The target is a DUF86 domain-containing protein.

Target sequence: MDEYIEKHLYDVLLSINEVESYFPEGPKLFEEFRKEIILQRAVERNVEIMGEAINRILKIDPTFILPNARAIVNTRNKVIHGYDSVTTEFLWGLIIRHIPALKKDVLDLLNHPK

Starting minibinder sequence: MSRISRRTARRLQRTFRSAFREAKTPDQAMDIFLDAMDLIEALDPTDDEFDELYDFLSDEFRRFEERRAA

Predicted complex (target, then binder):
């Protein structure tokens, strides 16, 4: 595996671990999350970092397969443009569904380099 | 290469809209939103198809919230 791609995968993993650290007992209720504006901003920032790292991987190897990357990259693009602010419900979907799936894919790639 | 026909996309949208109409609480509406995202991803959409269906889901969730605030 290309050593720059591996570095970017570690950057993705670091941002995932940061998001998970915000939920030490795991995420439980959407209604509690939607009240936590500072937490929402912190998650948005880490998703932006994830998306940038994924974009750098795809620039090196456009055929690189990283399932669940679509939602992360699309979210990053919405954040940096400002007009289509990421909705709280979409952020929650990332936290509950996409980020855990992405983590498994990243760890598998880092543990089985080819 | 399109993975979702326009007819299938409209059928999905009608199904999602109907489900959001039945939701009573924001947590129920969030469950519908999450299940719809899973269904959309299982169809392996193109980026454009994903963005269109995501925008639809976000709009429906917003409409649900507006109905509850009234």

All structures and changes in binding described here are computed predictions, and none has been checked by measurement.

Trial 1. The binder's Leu34, in helix 2, rests against target Gly93, Ile96 and Arg97. Is Leu34Glu predicted to be affinity-enhancing, affinity-reducing or neutral?

Result: Affinity-reducing, so the starting sequence remains the working design. No reliable bound arrangement emerges. A carboxylate probably suits this largely nonpolar patch poorly, despite the nearby arginine.

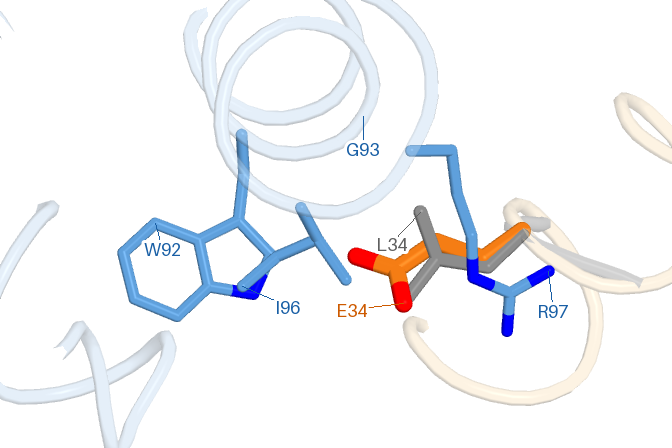
Leu34Glu laid onto the earlier design's pose, with the old side chain gray, the new one orange, and target Trp92, Gly93, Ile96 and Arg97 blue. Dashes in these pictures mark polar contacts in a single prediction; only those that persist from model to model count as bonds in the text.

Trial 2. Leu34Arg+Asp47Ala changes the same leucine and a helix 3 aspartate that forms a salt bridge with target Arg70. Is the target expected to be held more firmly than by the working design?

Result: No, less firmly. The binder cannot be placed with confidence. Repulsion from target Arg97 and removal of the salt bridge are both plausible causes.

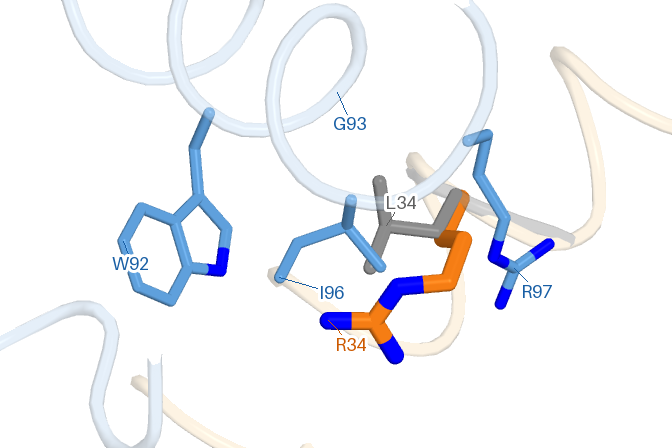
Leu34Arg laid onto the earlier design's pose, near target Gly93, Ile96 and Arg97.

Trial 3. The binder's loop residue Thr46 grazes target Arg70, while Phe61 in helix 3 lies against target Phe30 and Glu89. Is Thr46Ile+Phe61Met predicted to bind less or more avidly than the working design?

Result: Less avidly. Its position on the target is uncertain. Losing the aromatic ring may loosen the packing, though the loop mutation could also contribute.

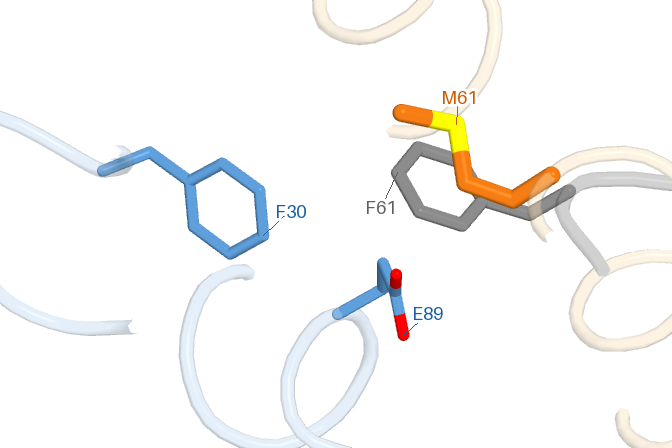
Phe61Met beside target Phe30 and Glu89.

Trial 4. The binder's Asp35, in helix 2, forms a salt bridge with target Arg97, and its loop residue Asp44 brushes target Arg70. True or false: Asp35Glu+Asp44Ala is predicted to favor binding.

Result: False; predicted binding is about the same, and the pair is not kept. Neither new residue makes a lasting target contact. The bridge seems dispensable here, perhaps because glutamate preserves the local negative charge.

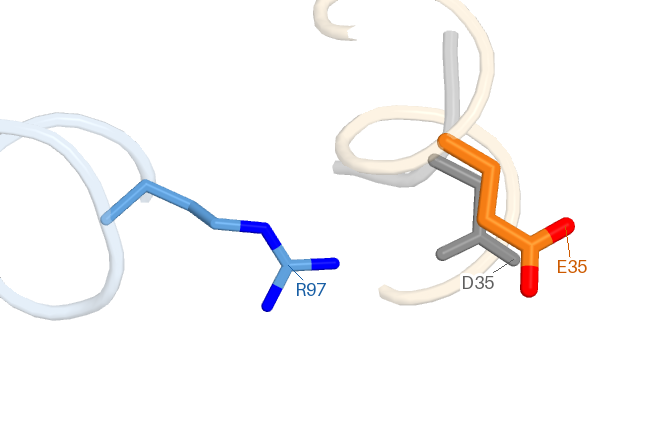
Asp35Glu with target Arg97.

Trial 5. Leu34Val+Phe61Leu alters the binder leucine that meets target Gly93, Ile96 and Arg97, and the ring that meets target Phe30 and Glu89. Does it enhance, reduce or preserve predicted affinity?

Result: It reduces predicted affinity, and no dependable complex is found. Both replacements are hydrophobic but smaller, which suggests that reach and shape matter at one or both sites.

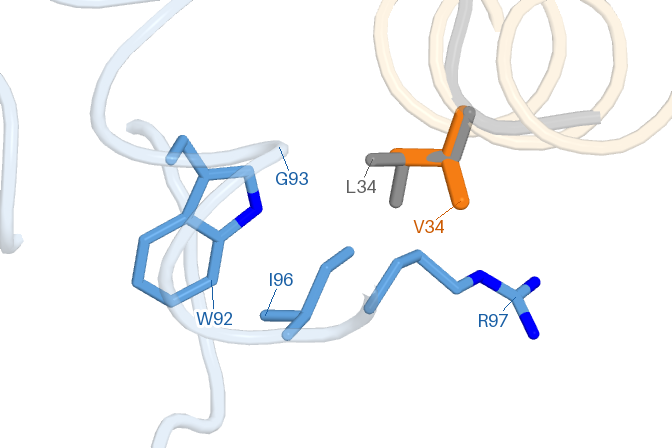
Leu34Val near target Trp92, Gly93, Ile96 and Arg97.

Trial 6. The binder's Pro26, in helix 2, touches target Glu31. Its Tyr54, in helix 3, lies against target Lys78 and Phe90 and hydrogen-bonds to Thr87. Is Pro26Thr+Tyr54Asp expected to hold the target more firmly?

Result: No, about as firmly, and the working design stays. Thr26 touches target Phe30 and hydrogen-bonds to Glu31, while Asp54 forms a salt bridge with target Lys78 and still meets Phe90. These polar gains may offset the loss of the tyrosine.

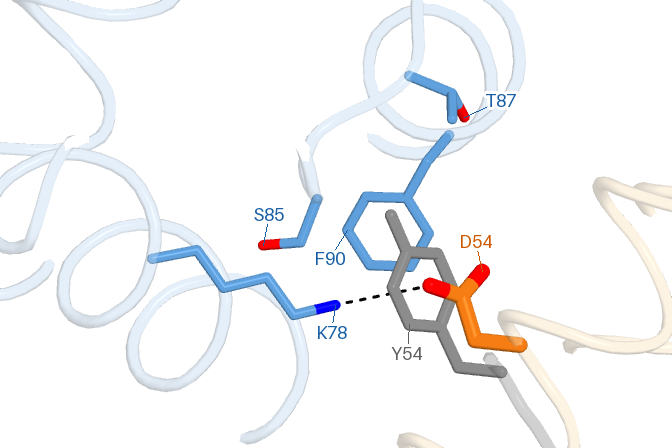
Tyr54Asp among target Lys78, Ser85, Thr87 and Phe90.

Trial 7. In binder helix 2, Asp27 only skims target Leu29, Phe30 and Glu31, whereas Leu34 sits against target Gly93, Ile96 and Arg97. Is Asp27Tyr+Leu34Val modelled as binding less or more avidly?

Result: Less avidly, with no trustworthy placement. Both variants carrying Val34 have fared worse, which casts suspicion on the short, branched side chain, although neither tests it alone.

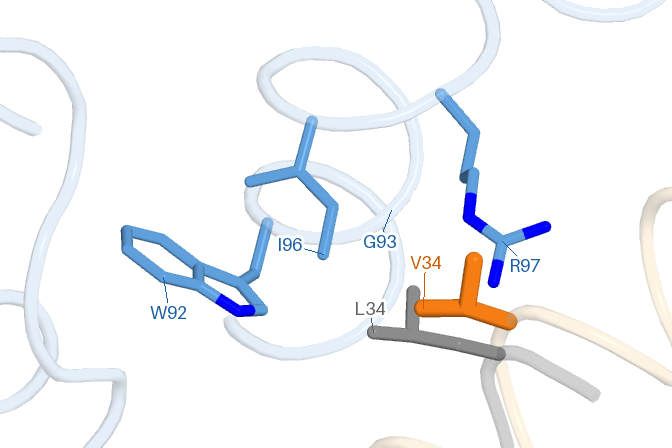
Leu34Val with target Trp92, Gly93, Ile96 and Arg97.

Trial 8. The binder's Phe33, in helix 2, presses against target Glu89 and Phe90. True or false: Phe33Tyr is predicted to favor binding.

Result: True, by a large margin, and this becomes the working design. Tyr33 keeps both neighbors, and binder Met37 gains contact with target His98. Three binder-to-target contacts disappear: Leu34 to Gly93, Glu41 to Arg70, and Tyr54 to Thr87. Tyrosine preserves the ring while adding a hydroxyl that can hydrogen-bond, but these contacts do not explain so large a gain.

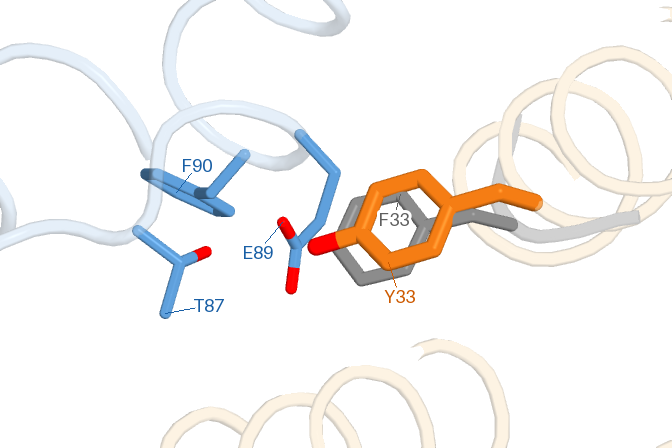
Phe33Tyr beside target Thr87, Glu89 and Phe90.

Trial 9. The binder's Arg62, in helix 3, has no consistent partner on the target. Is Arg62His predicted to be affinity-enhancing, affinity-reducing or neutral?

Result: Affinity-enhancing, and the mutation is carried forward. His62 lies against target Glu89 and hydrogen-bonds to it. Binder Ser58 also bonds to that glutamate, and Tyr33 to the backbone of target Phe90, while binder Phe50 leaves target Arg70. The compact histidine ring may help organize a network of hydrogen bonds here.

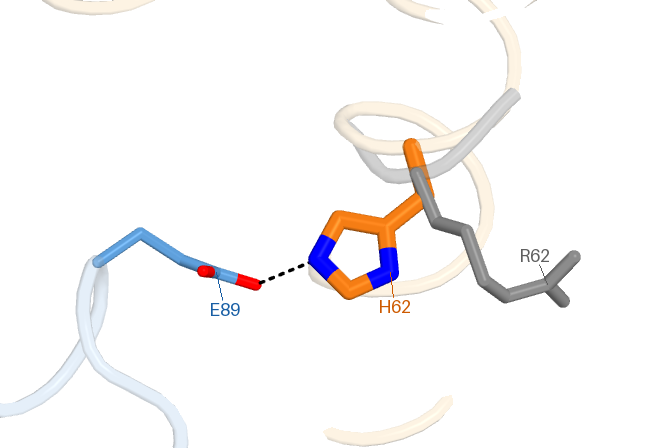
Arg62His with target Glu89.

Trial 10. The binder's Ser58, in helix 3, now hydrogen-bonds to target Glu89. Is Ser58Gln expected to leave the target bound more firmly?

Result: No, far less firmly. Gln58 touches and hydrogen-bonds to target Thr87 and Glu89, and binder Glu41 bonds to target His98. However, the binder loses Tyr33's bond to the target backbone, Phe50's contact with target Ala71, and Asp51's salt bridge with target Lys78. The longer side chain probably gains its local contacts at the expense of the wider fit.

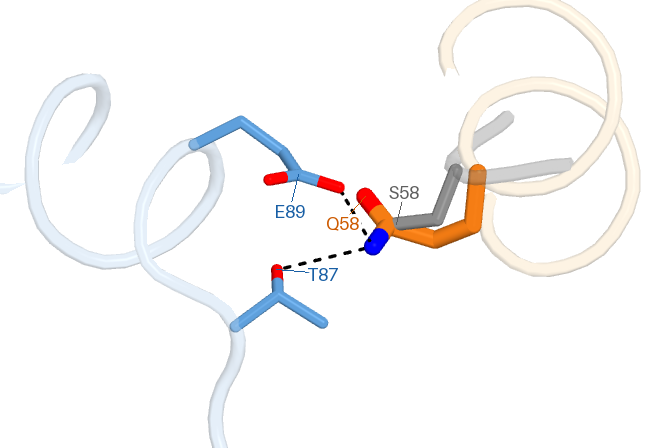
Ser58Gln beside target Thr87 and Glu89.

Trial 11. The binder's Glu41, in helix 2, leans on target His98. Is Glu41Ser predicted to bind less or more avidly?

Result: About equally avidly, so it is not adopted. Ser41 only grazes target Ala71 and His98, and binder Phe50 loses contact with that alanine. The glutamate appears to contribute little in this design.

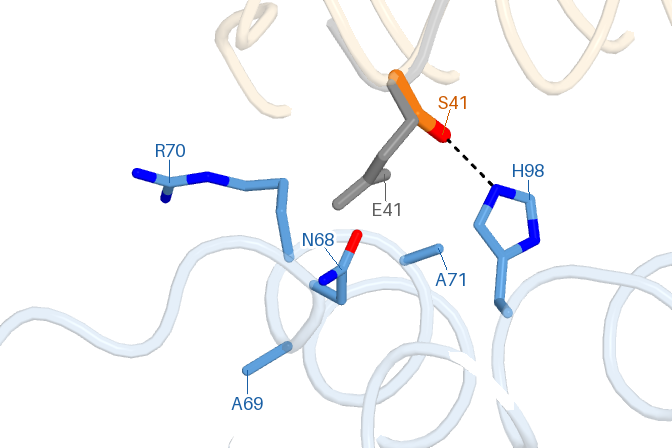
Glu41Ser near target Arg70, Ala71 and His98.

Trial 12. The binder's Met37, in helix 2, nestles among target Phe90, Gly93 and His98, and its Ser58 bonds to target Glu89. True or false: Met37Asn+Ser58Arg is predicted to favor binding.

Result: False; it is predicted to disfavor binding strongly. Asn37 scarcely reaches target Phe90 and His98, and Arg58 lies against target Thr87 without the bond to Glu89. Binder Tyr54 gains a backbone partner in target Ser85, but Tyr33 loses its own. Lost hydrophobic packing and crowding at position 58 may both contribute.

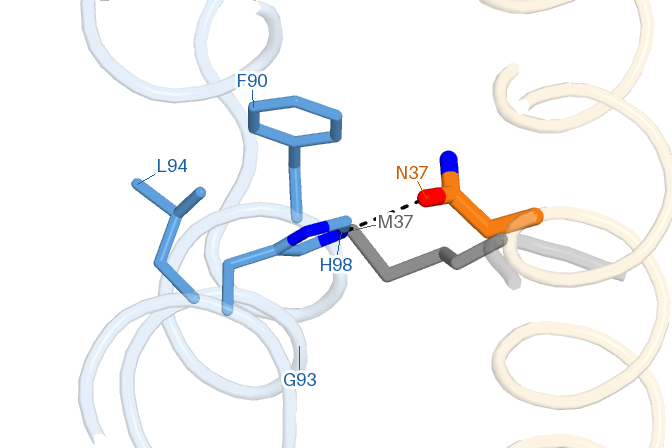
Met37Asn among target Phe90, Gly93, Leu94 and His98.

Trial 13. Asp35Met replaces a binder aspartate that pairs with target Arg97. Is its predicted effect affinity-enhancing, affinity-reducing or neutral?

Result: Affinity-reducing. Met35 finds no stable partner. Binder Phe50 regains target Arg70, but the backbone hydrogen bonds linking Tyr33 to target Phe90 and Leu34 to target Arg97 vanish. Since the earlier Glu35 variant lost the salt bridge without evident cost, negative charge here may matter more than the bridge itself.

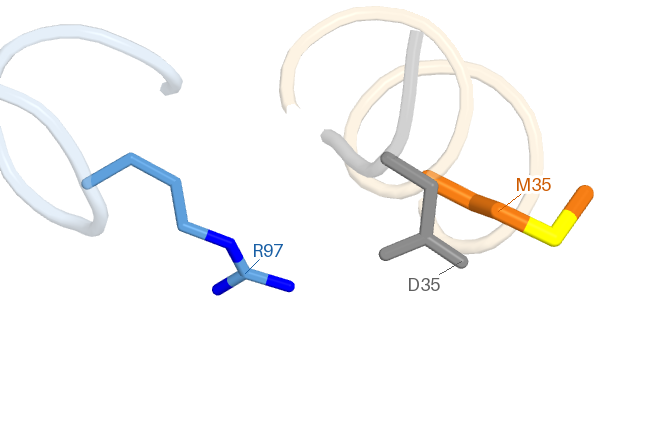
Asp35Met with target Arg97.

Trial 14. Asp35Tyr+Phe61Asp changes that same partner of target Arg97, along with the binder ring resting on target Phe30 and Glu89. Is the target expected to be held more firmly?

Result: No, far less firmly, and no convincing bound structure emerges. An aspartate at position 61 would give up aromatic packing and could repel target Glu89. Removing the charge at position 35 may add to the cost.

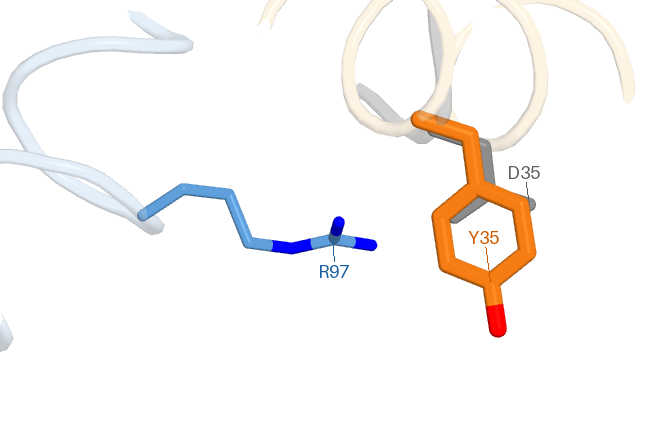
Asp35Tyr laid onto the earlier design's pose, with target Arg97.

Trial 15. Phe61Leu, this time alone, replaces the binder's ring against target Phe30 and Glu89. Is the variant predicted to bind less or more avidly?

Result: Less avidly. Leu61 still touches target Glu89 but no longer reaches Phe30. With no other contact changing, the lost packing between the two aromatic rings is the likely cause.

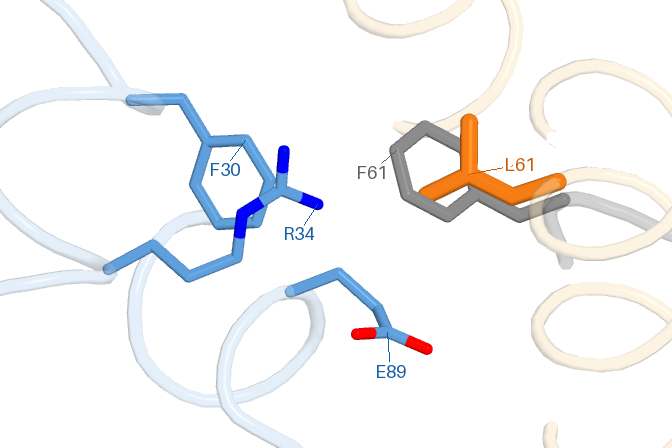
Phe61Leu near target Phe30, Arg34 and Glu89.

Trial 16. The binder's Leu34 lies against target Ile96 and Arg97, with a backbone hydrogen bond to the latter. True or false: Leu34Thr is predicted to favor binding.

Result: False; predicted binding is much weaker. Thr34 touches both residues and hydrogen-bonds to the arginine, and binder Pro26 meets target Glu31, but Tyr33 loses its bond to the target backbone. The contacts only partly explain the drop. Like valine, threonine is short and branches near the backbone, so it may fill the site and support the helix less well than leucine.

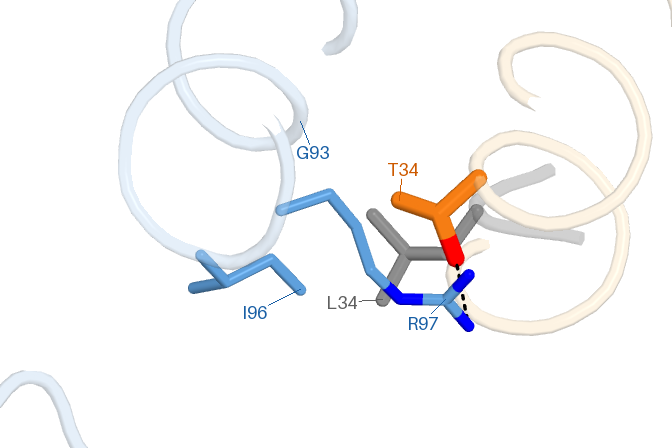
Leu34Thr beside target Gly93, Ile96 and Arg97.

Trial 17. The binder's Glu41 touches target His98, and its Tyr54 rests on target Phe90. Is Glu41Asp+Tyr54Ile predicted to enhance, reduce or preserve affinity?

Result: It enhances predicted affinity, and both mutations join the working design. Asp41 keeps target His98 and adds a salt bridge and a backbone hydrogen bond with Arg70. Ile54 still meets target Phe90, and binder Asp51 gains a hydrogen bond to target Asn74. The shorter acid may pair better with the arginine while isoleucine supplies enough packing, but neither can be credited alone.

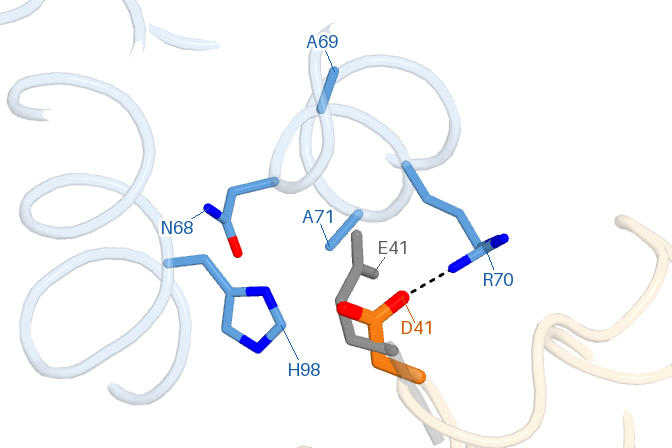
Glu41Asp near target Arg70, Ala71 and His98.

Trial 18. The binder's Asp51, in helix 3, hydrogen-bonds to target Asn74 and forms a salt bridge with Lys78. Is Asp51Asn expected to hold the target more firmly?

Result: No, less firmly. Asn51 retains the hydrogen bond but loses the salt bridge. Elsewhere in the binder, Leu34 gains contact with target Ile96, Asp41 bonds to target His98, and Met37 leaves target Leu94. Because asparagine is nearly the same shape as aspartate, the missing charge is the likeliest cause.

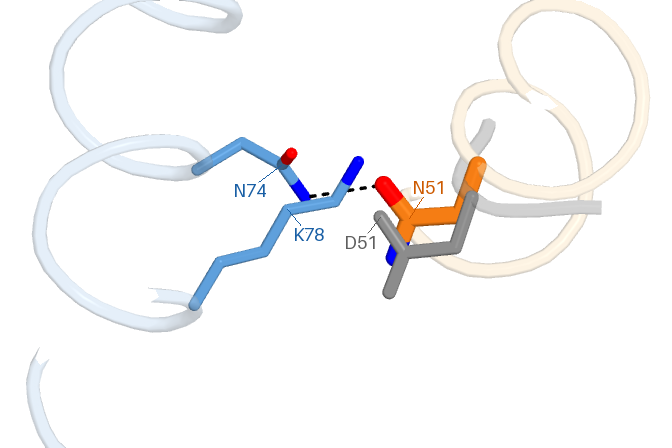
Asp51Asn with target Asn74 and Lys78.

Trial 19. The binder's Thr15, in helix 1, and Ala36, in helix 2, make no persistent contact with the target. Is Thr15Ser+Ala36Gly predicted to bind less or more avidly?

Result: More avidly, and both mutations are kept. Neither new residue engages the target, and binder Met37 loses contact with target Leu94. The contacts do not explain this improvement.

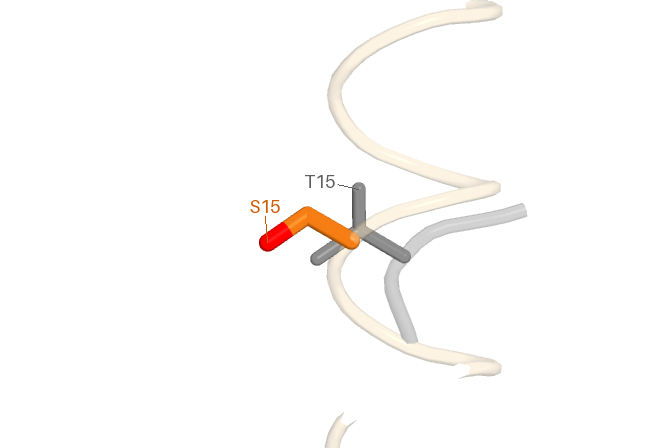
Thr15Ser, with no target residue close enough to be drawn.

The best design overall carries Thr15Ser+Phe33Tyr+Ala36Gly+Glu41Asp+Tyr54Ile+Arg62His. It is predicted to bind far better than the starting design, and its interface is modelled with confidence.

Final sequence: MSRISRRTARRLQRSFRSAFREAKTPDQAMDIYLDGMDLIDALDPTDDEFDELIDFLSDEFHRFEERRAA

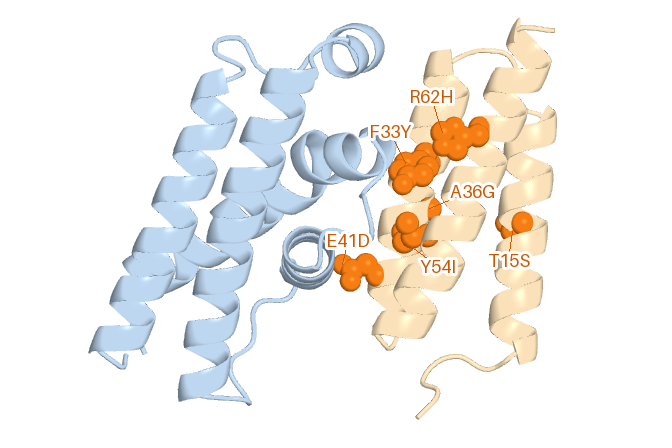
The whole final complex, with the target pale blue, the binder pale orange, and side chains that differ from the start as orange spheres.

Against this target, the predictions favor a hydrophobic center built from binder helices 2 and 3. The binder's Tyr33, Met37, Phe50 and Ile54 gather around target Phe90, while its Met30 and Phe61 cover target Phe30. Tyrosine is strongly preferred to phenylalanine at binder position 33, and every variant replacing Leu34 or Phe61 fares worse. Position 54 appears more tolerant.

Around that center, the predictions favor acids facing the target's basic residues: binder Asp35 and Asp38 at target Arg97, Asp41 and Asp44 at target Arg70, Asp51 at target Lys78, and Glu65 at target Arg34. Single mutations support the charges at positions 35 and 51, whereas 38 and 65 are untested. Target Glu89 is best served by compact hydrogen-bonding partners, the binder's Ser58 and His62.

The predictions argue against charged or short, branched side chains at binder position 34, loss of the aromatic ring at 61, long side chains at 58, and uncharged replacements at 35 or 51. They also favor preserving the fit of the whole interface over adding contacts at a single position.